# Reading an antibody interface on a DUF695 protein

The surface this antibody covers on its target, a DUF695 domain-containing protein, runs across several beta strands and onto neighboring helical and loop regions. It mixes acidic, basic and aromatic side chains. All structures here are computed, and every change in binding is a prediction rather than a measurement.

The target sequence is: MSESGGETVGGGGEHAVIARYRLAQEGFGEPGDRAAVREVARVVADAVGRAGAGEFDGNEFGGGEAVLYAYGPDADALFAVMEAALRGLPFRPAHVILRYGSAADPTAAQVRLDL

The starting antibody Fv, our first lead, is: VH: QVQLVQSGAEVKKPGSSVKVSCKASGYTFSSRPISWVRQAPGQGLEYLGIIIPINGKTNYNEKFKGRVTITADKSTSTAYMELSSLRSEDTAVYYCARVQPYYYGLIGVPRVWGQGTMVTVSS VL: DVVMTQSPLSLPVTLGQPASISCRSSQSVVDSDGYNLLYWFQQRPGQSPRRLIYEILPGDSGVPDRFSGSGSGTDFTLKISRVEAEDVGVYYCMQALQAPITFGQGTKLEIK

Predicted starting complex, target first:
């Protein structure tokens, strides 16, 4: 169902912005790299909260990657708030998935953006 | 901080039902799935099912074949798991856990766990 | 269902020595983007399980640096470089590629 179609019901489906970064080292990353990710996470959490765009839902490390999770009613609005901080984190390759709908909806559109 | 607080221990007779509650706080309840996992004494972890509170969609482990019902009440930020036709083998600690939603679907990783609810089924 | 098989099931270890726990899945747990949907949990005596290797919010303590994970496809390993008394407990691997999510049998780590 498109937003303009008006038939998507079920309590206003939750969108997501999920950022993934390849770290230089395998495993859980180096302490300095983890610190850099934590600082971006703090900035993003504050920005998302102040903008009322959704909720930042933490980060994780493993497999040589860092992942940041955020959720809200509008993935575009959410990403707009997060984008500058996410692009400032230097680890590459990196990408963001914008999910336009609930995790319960396998037909929800997704967009992959390289950072 | 994110917190899940479960109802207290229960003692039940075989053939009856039990309903365990899981009250969530510290996040937007309707937006994150809740899963249920149990652990029989001295045993490993066993998945029961998952619910997405905003629309009530569920997925259940087929092993429990219609004995498990998972529900959510958004107004009280509380999830429930009901297990019917209890047997002695259902004696276990039952955990709720908030799930990190992957891209889509009713599959995800438990991240924040409740304290557990002991359910004892005995004659 | 995807079967997760851990070894060893019992792991007595001397304080300060390394520990290694193996997990094998009956089929690949790699998603369409090439990520391994394989996760580790720790359950200390008398406590709920907790997921290793992530922080929920900025400022969470996370997993000590002595823990590391490796592997891909069907074979995975959790390592602790120097075991401490607080590491005592049962460790589970779990796959989240297919419903139902399934856990390994658990590995009980004890100080000998």
């Amino acid at each position: 169902m498109s937003e303009s179609g008006g038939e998507t019901v079920g309590g206003g489906g939750e969108h997501a912005v999920i950022a993934r970064y390849r770290l230089a080292q395998e495993g859980f990353g180096e302490p300095g790299d983890r610190a850099a990710v934590r600082e971006v996470a703090r900035v993003v959490a504050d920005a998302v909260g102040r903008a009322g765009a959704g909720e930042f839902d933490g980060n994780e490390f493993g497999g040589g990657e860092a992942v940041l999770y955020a959720y809200g009613p509008d993935a575009d609005a959410l990403f707009a708030v997060m984008e500058a901080a996410l692009r400032g984190l230097p680890f590459r390759p990196a990408h963001v998935i914008l999910r336009y709908g609930s995790a319960a909806d396998p037909t929800a559109a997704q967009v992959r953006l390289d950072l | 901080q994110v917190q899940l607080v479960q109802s207290g221990a229960e003692v039940k007779k075989p053939g009856s039902s039990v309903k365990v509650s899981c009250k969530a706080s510290g996040y937007t309840f309707s937006s994150r799935p809740i899963s249920w996992v149990r652990q029989a004494p001295g045993q490993g972890l066993e998945y029961l099912g998952i619910i997405i509170p905003i629309n009530g969609k569920t997925n259940y482990n087929e092993k429990f074949k219609g004995r498990v019902t998972i529900t959510a009440d958004k107004s009280t930020s509380t999830a429930y798991m009901e297990l019917s036709s209890l047997r002695s083998e259902d004696t276990a600690v039952y955990y709720c856990a908030r799930v990190q939603p992957y891209y889509y679907g009713l599959i995800g990783v438990p991240r924040v766990w409740g304290q557990g609810t002991m359910v004892t089924v005995s004659s | 269902d995807v079967v997760m098989t851990q070894s060893p099931l019992s792991l007595p270890v001397t304080l300060g020595q390394p520990a290694s726990i193996s997990c094998r899945s009956s089929q690949s747990v790699v998603d369409s983007d090439g990520y391994n949907l394989l996760y580790w949990f720790q359950q200390r005596p008398g406590q709920s399980p907790r997921r290793l290797i992530y922080e929920i919010l900025p400022g969470d303590s996370g997993v000590p640096d002595r823990f590391s994970g490796s592997g891909s496809g069907t074979d995975f390993t959790l390592k602790i470089s120097r075991v401490e008394a607080e590491d005592v407990g049962v460790y589970y691997c779990m796959q989240a590629l297919q419903a139902p999510i399934t856990f390994g049998q658990g590995t009980k780590l004890e100080i000998k």

Numbering is sequential along each chain. Antibody residues are marked heavy or light, and all others belong to the target. Each design is made from the current lead and compared with it, and only favored edits carry forward.

## The acidic patch and the light-chain loops

What does heavy R98K do at the base of CDR3? The calculation shows no preference. Lysine keeps the salt bridge that arginine makes with Asp57, so either positive side chain appears to serve.

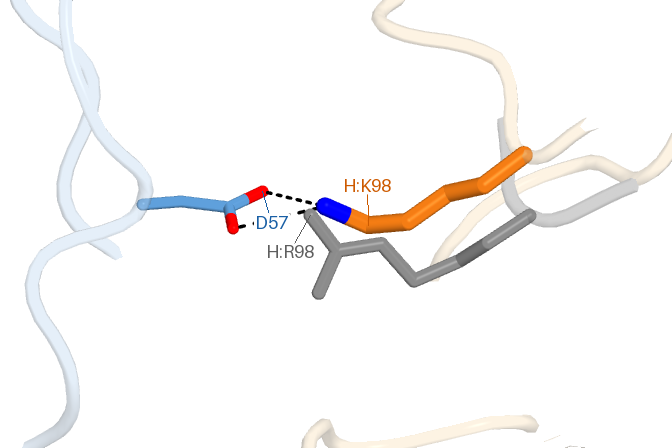
Heavy R98K beside Asp57, with the old side chain in gray, the new one in orange and the target in blue. In every panel, a dashed line is a polar contact in that particular model; the text follows the consensus of the predictions, so the two can differ.

How does heavy Y27N fare in CDR1? Predicted binding stays about the same. The tyrosine only grazes the target's Glu55, and asparagine makes no lasting contact, so there is probably little to lose.

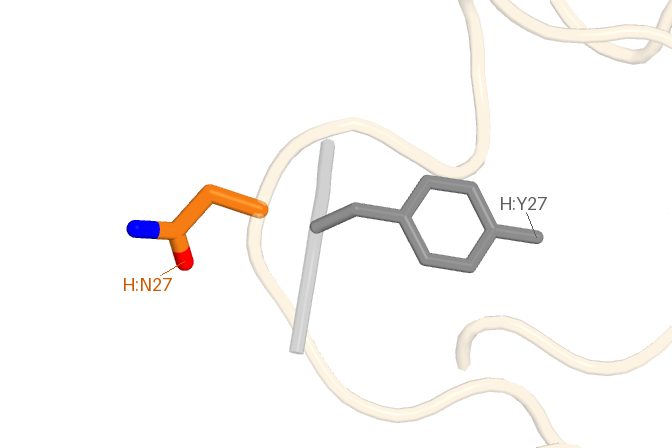
Heavy Y27N, with the old binder overlaid on the new pose and no target residue near enough to draw.

What about heavy R32K, heavy I54S and light Y35W together? They are expected to make little difference. Heavy Lys32 keeps the salt bridge to Glu14 and the contact with Tyr71, but drops the bridges to the target's Glu55 and Asp57. Heavy Ser54 gives up Gly12 and brushes Ser102. Light Trp35 still rests against Arg20 and Glu65, trading His95 for Val67.

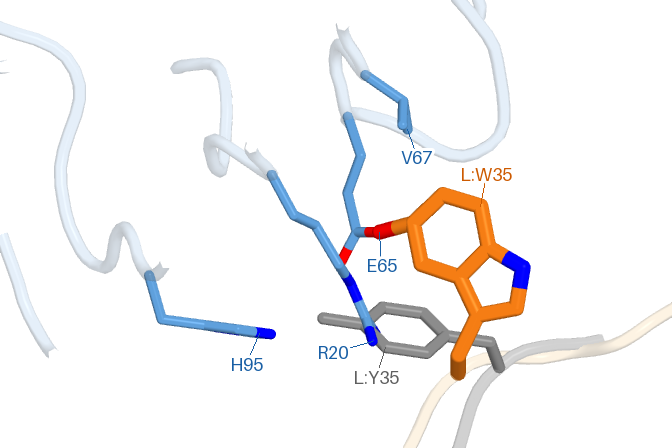
Light Y35W with Arg20, Glu65, Val67 and His95.

Does shortening an acid in CDR2, with light E55D, matter? The calculation finds the two comparable. Aspartate preserves the salt bridge to Arg38 and the hydrogen bonds to Asn59, suggesting that the site accepts either length.

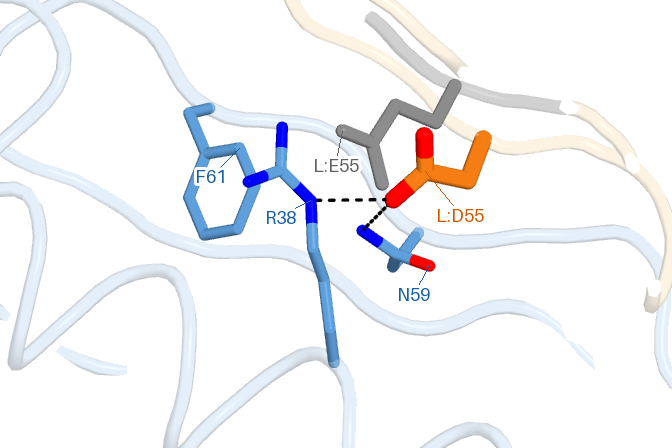
Light E55D with Arg38, Asn59 and Phe61.

## Heavy CDR3 and its surroundings

What happens with heavy P101Q? It is expected neither to help nor to hurt. Proline lies against Tyr71 and Ala103, and its backbone hydrogen-bonds to Tyr71, whereas glutamine only skims this area. A new hydrogen bond from heavy Tyr102 to Glu60 may compensate.

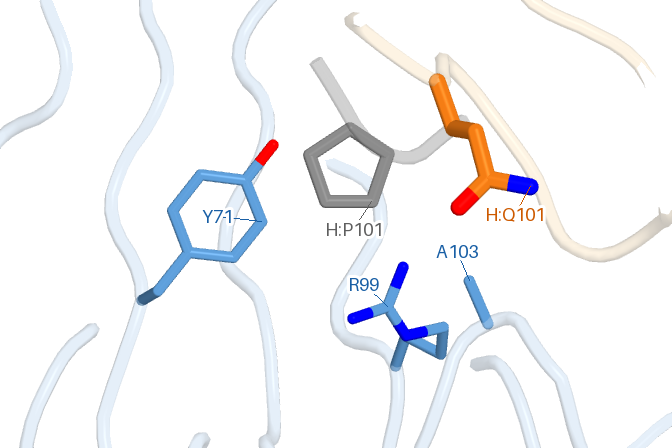
Heavy P101Q with Tyr71, Arg99 and Ala103.

How does the loop take heavy P101F, G105F and R111F? The combination is disfavored by the calculation. The original residues hydrogen-bond to Tyr71, Ala103 and Asp57, respectively, and the edited antibody cannot be placed reliably. Bulky rings may crowd or reshape the loop, but no single edit can be blamed.

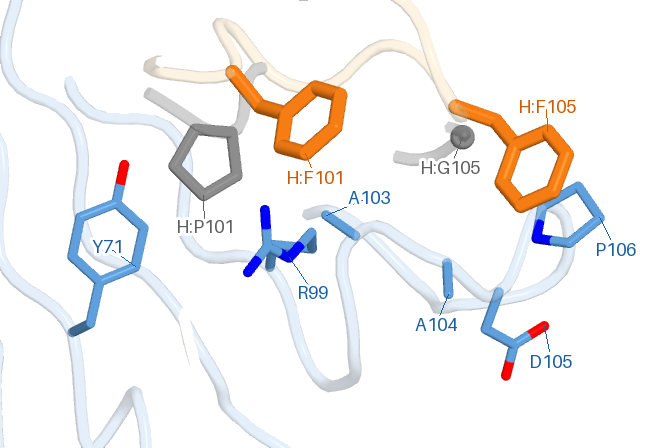
Heavy P101F and G105F with Tyr71, Arg99 and the stretch from Ala103 to Pro106.

What comes of heavy N55L, heavy Q100V and light Y54Q? The prediction hardly moves. Heavy position 55 stays at the fringe near Ala104, and heavy Val100 meets Tyr69 as the glutamine does. In the framework, light Gln54 makes only a glancing contact with Glu60, where the tyrosine sits more closely.

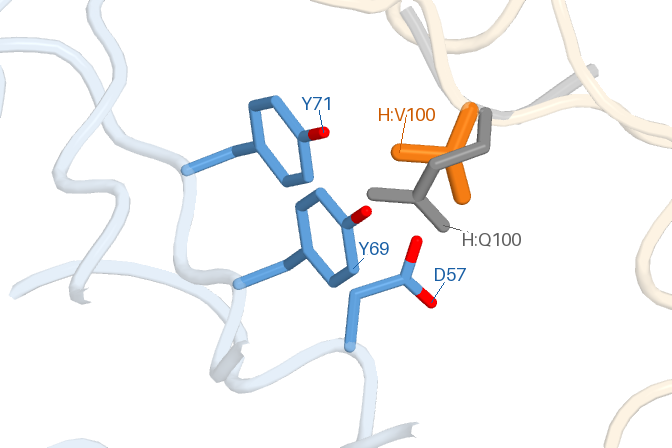
Heavy Q100V with Asp57, Tyr69 and Tyr71.

What if heavy P101D puts a negative charge in the loop? Predicted binding is level with the current lead. Aspartate hydrogen-bonds to Tyr71 and adds a salt bridge to Arg99. However, heavy Tyr104 loses its packing with Pro106 and Gln110, and heavy Ile52 loses Ala103, so gains and losses may cancel.

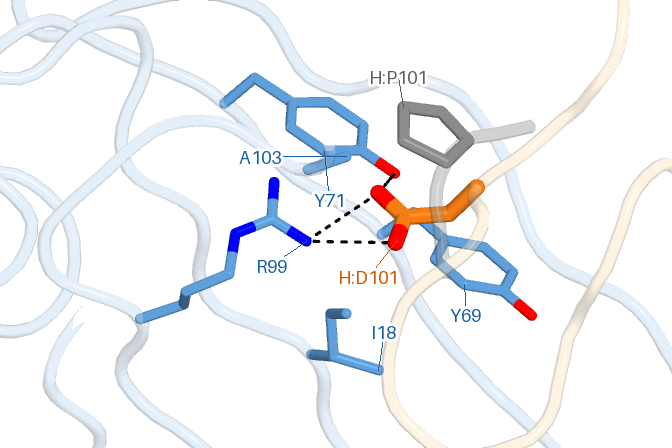
Heavy P101D with Ile18, Tyr69, Tyr71, Arg99 and Ala103.

How do heavy R32D, heavy R98I and light L57I perform together? They are expected to hurt badly, and no dependable binding pose emerges. In the current lead, heavy Arg32 pairs with the target's Glu14, Glu55 and Asp57, heavy Arg98 also pairs with Asp57, and light Leu57 just brushes Phe56 and Gly58. Removing both positive charges and facing these acids with another acid is a plausible cause, though the edits are not separated here.

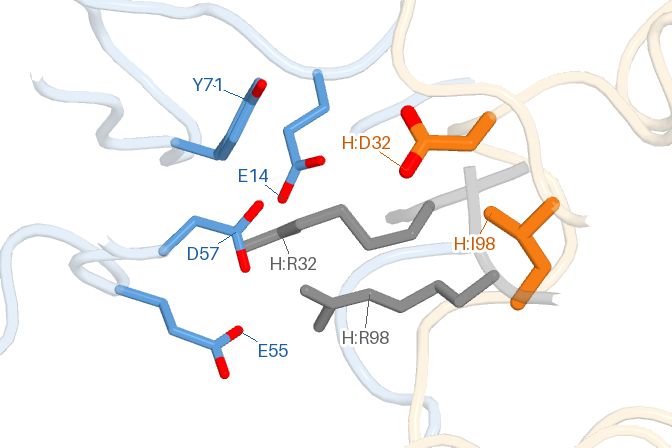
Heavy R32D and R98I with the target's Glu14, Glu55, Asp57 and Tyr71.

What about heavy P101D alongside heavy R111V and light Y35F? The calculation strongly favors this design, and all three edits enter the current lead. Heavy Asp101 again engages Tyr71 and Arg99. Heavy Val111 gives up arginine's hydrogen bond to the Asp57 backbone and has no persistent target contact. Light Phe35, lacking tyrosine's hydroxyl, stays against Arg20 and Glu65 and exchanges His95 for Arg22, while light Pro58 gains contact with Arg38.

Since heavy P101D alone is neutral, the gain seems to need at least one of the other edits. The contacts do not reveal which.

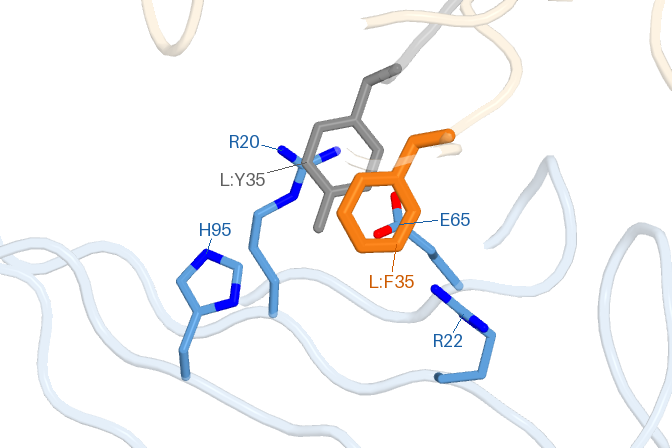
Light Y35F with Arg20, Arg22, Glu65 and His95.

What does removing a ring with heavy Y104A do? No real change in binding is expected. In the current lead this tyrosine only grazes Gln110, which may be why alanine, with no steady contact, does about as well.

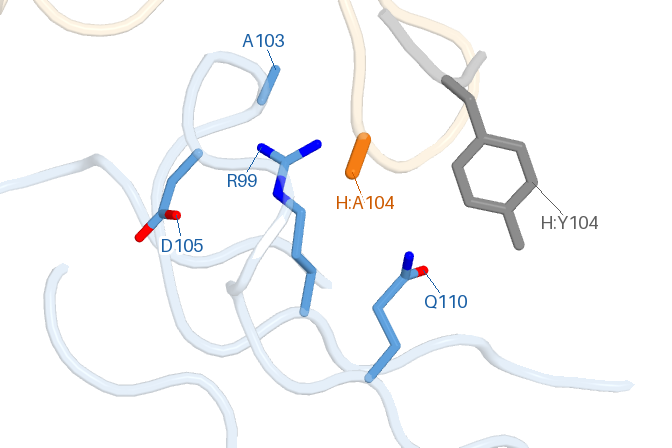
Heavy Y104A with Arg99, Ala103, Asp105 and Gln110.

## The CDR1 and CDR2 contacts

How does heavy I52M fare in CDR2? It is strongly disfavored by the calculation. Both side chains rest on Ala104, while light Phe35 gains His95 and light Pro58 loses Phe56. These contacts do not explain so large an effect, although branched isoleucine may support the loop better than flexible methionine.

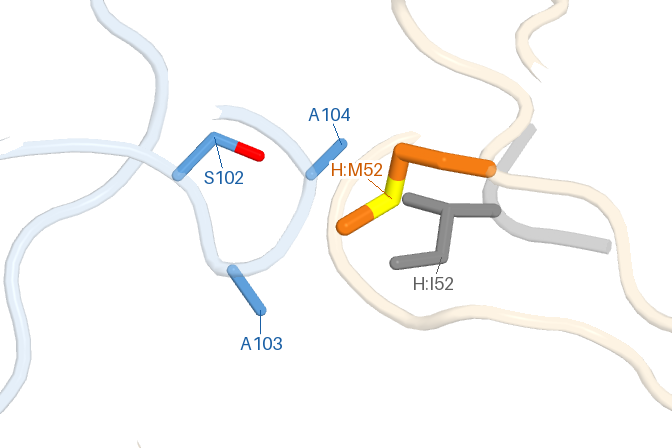
Heavy I52M with Ser102, Ala103 and Ala104.

Does moving a methyl branch, with light I56L, make a difference? It is expected to hurt. Isoleucine lightly touches Phe56, Asp57 and Gly58, and leucine reaches only the latter two. That faint change offers no clear explanation.

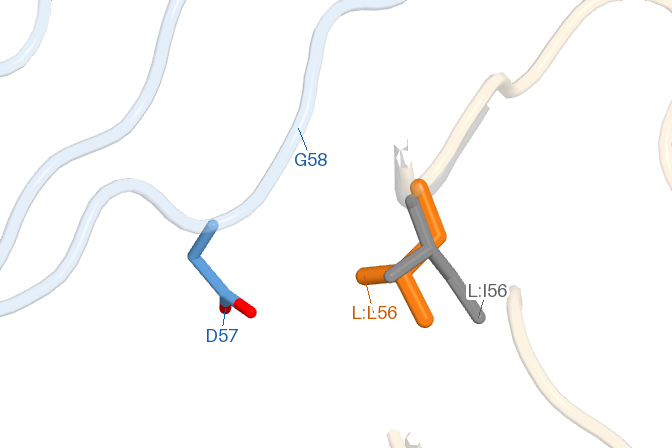
Light I56L with Asp57 and Gly58.

What does heavy R32N do on its own? The calculation disfavors it by a wide margin. Arginine bridges to Glu14 and Asp57 and lies against Tyr71, but with asparagine the antibody's placement becomes uncertain. Given the earlier tolerance of lysine, this acidic patch appears to want a long, positive side chain.

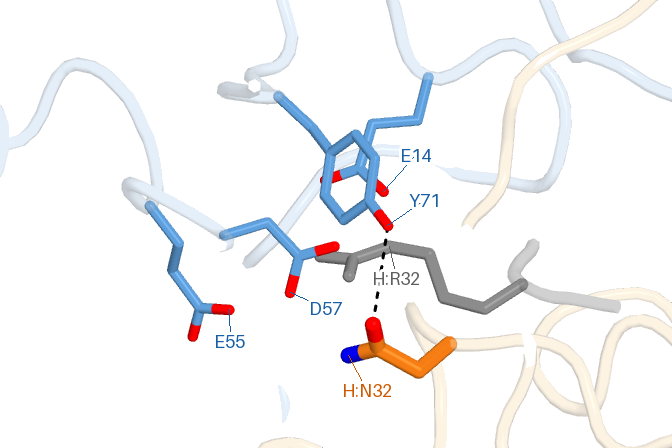
Heavy R32N with the target's Glu14, Glu55, Asp57 and Tyr71.

What if light E55L swaps an acid for a hydrocarbon? This is expected to hurt considerably. Leucine loses the salt bridge to Arg38 and the hydrogen bonds to Asn59, and nearby light Ile53 loses its backbone pairing with Phe61. Because aspartate is tolerated, the negative charge probably helps hold this stretch against the target's strand.

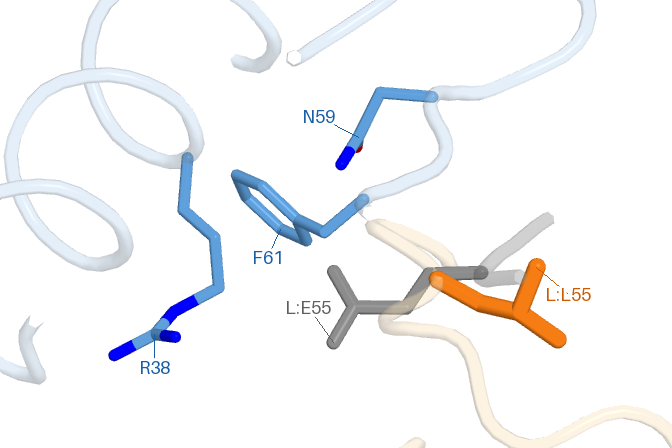
Light E55L with Arg38, Asn59 and Phe61.

## Around the target's tyrosines and alanines

How does dropping a hydroxyl with heavy Y102F turn out? It is favored by the calculation and joins the current lead. The ring's contact moves from Tyr69 to Ala103, and light Ile53 picks up Arg34. A less polar ring may suit alanine's methyl group. The contacts give only a partial account, since hydrogen bonds from heavy Ser31 to Glu14 and from light Tyr54 to Asp57 disappear.

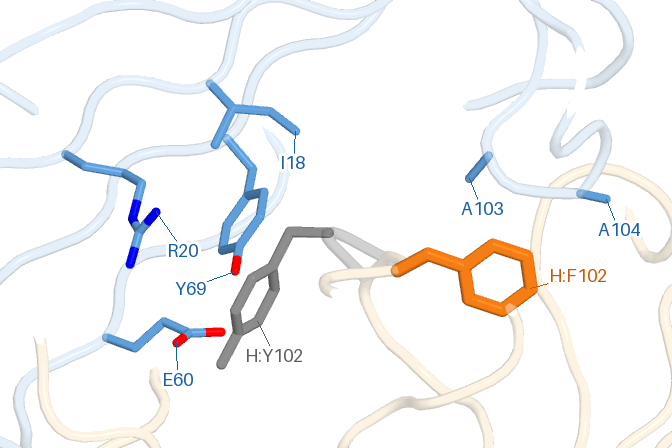
Heavy Y102F with Ile18, Arg20, Glu60, Tyr69, Ala103 and Ala104.

What follows from heavy R32F, heavy I52E and light E55F? Together they are expected to hurt greatly, and the pose shifts. Heavy Phe32 keeps Tyr71 but cannot form the salt bridges to Glu14 and Asp57. Light Phe55 only brushes Arg38 and Asn59, where glutamate bonds to both, and heavy Glu52 still meets Ala104. The lost charge pairs fit the earlier single edits, though each edit's share is unknown.

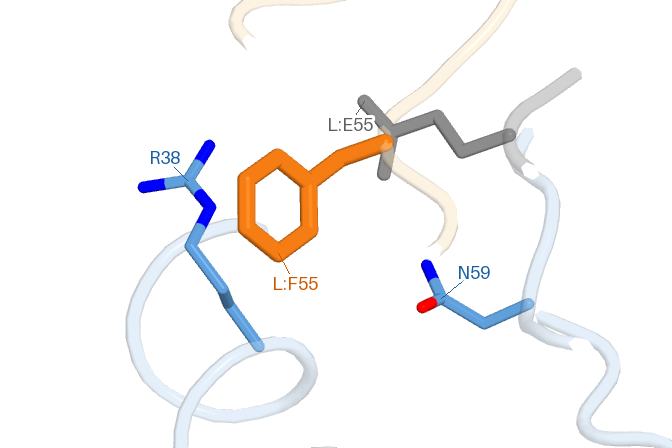
Light E55F with Arg38 and Asn59, with the old binder overlaid on the new pose.

## The whole interface

The best design carries heavy P101D, Y102F and R111V plus light Y35F. The calculation strongly favors it over the start and models its interface with confidence.

Its sequence is: VH: QVQLVQSGAEVKKPGSSVKVSCKASGYTFSSRPISWVRQAPGQGLEYLGIIIPINGKTNYNEKFKGRVTITADKSTSTAYMELSSLRSEDTAVYYCARVQDFYYGLIGVPVVWGQGTMVTVSS VL: DVVMTQSPLSLPVTLGQPASISCRSSQSVVDSDGFNLLYWFQQRPGQSPRRLIYEILPGDSGVPDRFSGSGSGTDFTLKISRVEAEDVGVYYCMQALQAPITFGQGTKLEIK

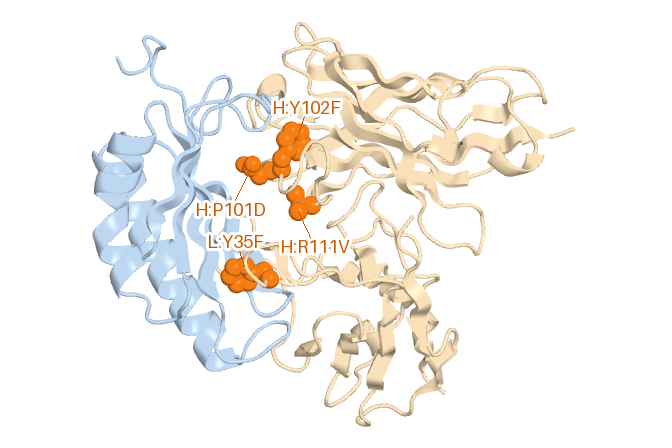
The final complex, with the target in pale blue, the binder in pale orange and side chains that differ from the start as orange spheres.

The predictions favor matching this target's charges patch by patch. Heavy positions 32 and 98 suit arginine or lysine facing the acids around Glu14 and Asp57. Light position 55 wants glutamate or aspartate for Arg38 and Asn59, within a stretch that pairs backbone to backbone with the target.

Elsewhere, they favor phenylalanine over tyrosine at heavy 102, isoleucine over methionine at heavy 52, and isoleucine over leucine at light 56. Heavy Asp101 facing Arg99, heavy Val111 and light Phe35 against Arg20 and Arg22 are favored as a set. The rings at heavy 27 and 104 appear dispensable.

The predictions argue against loading heavy positions 101, 105 and 111 with bulky rings all at once and, most consistently, against removing the charge at heavy 32 or light 55.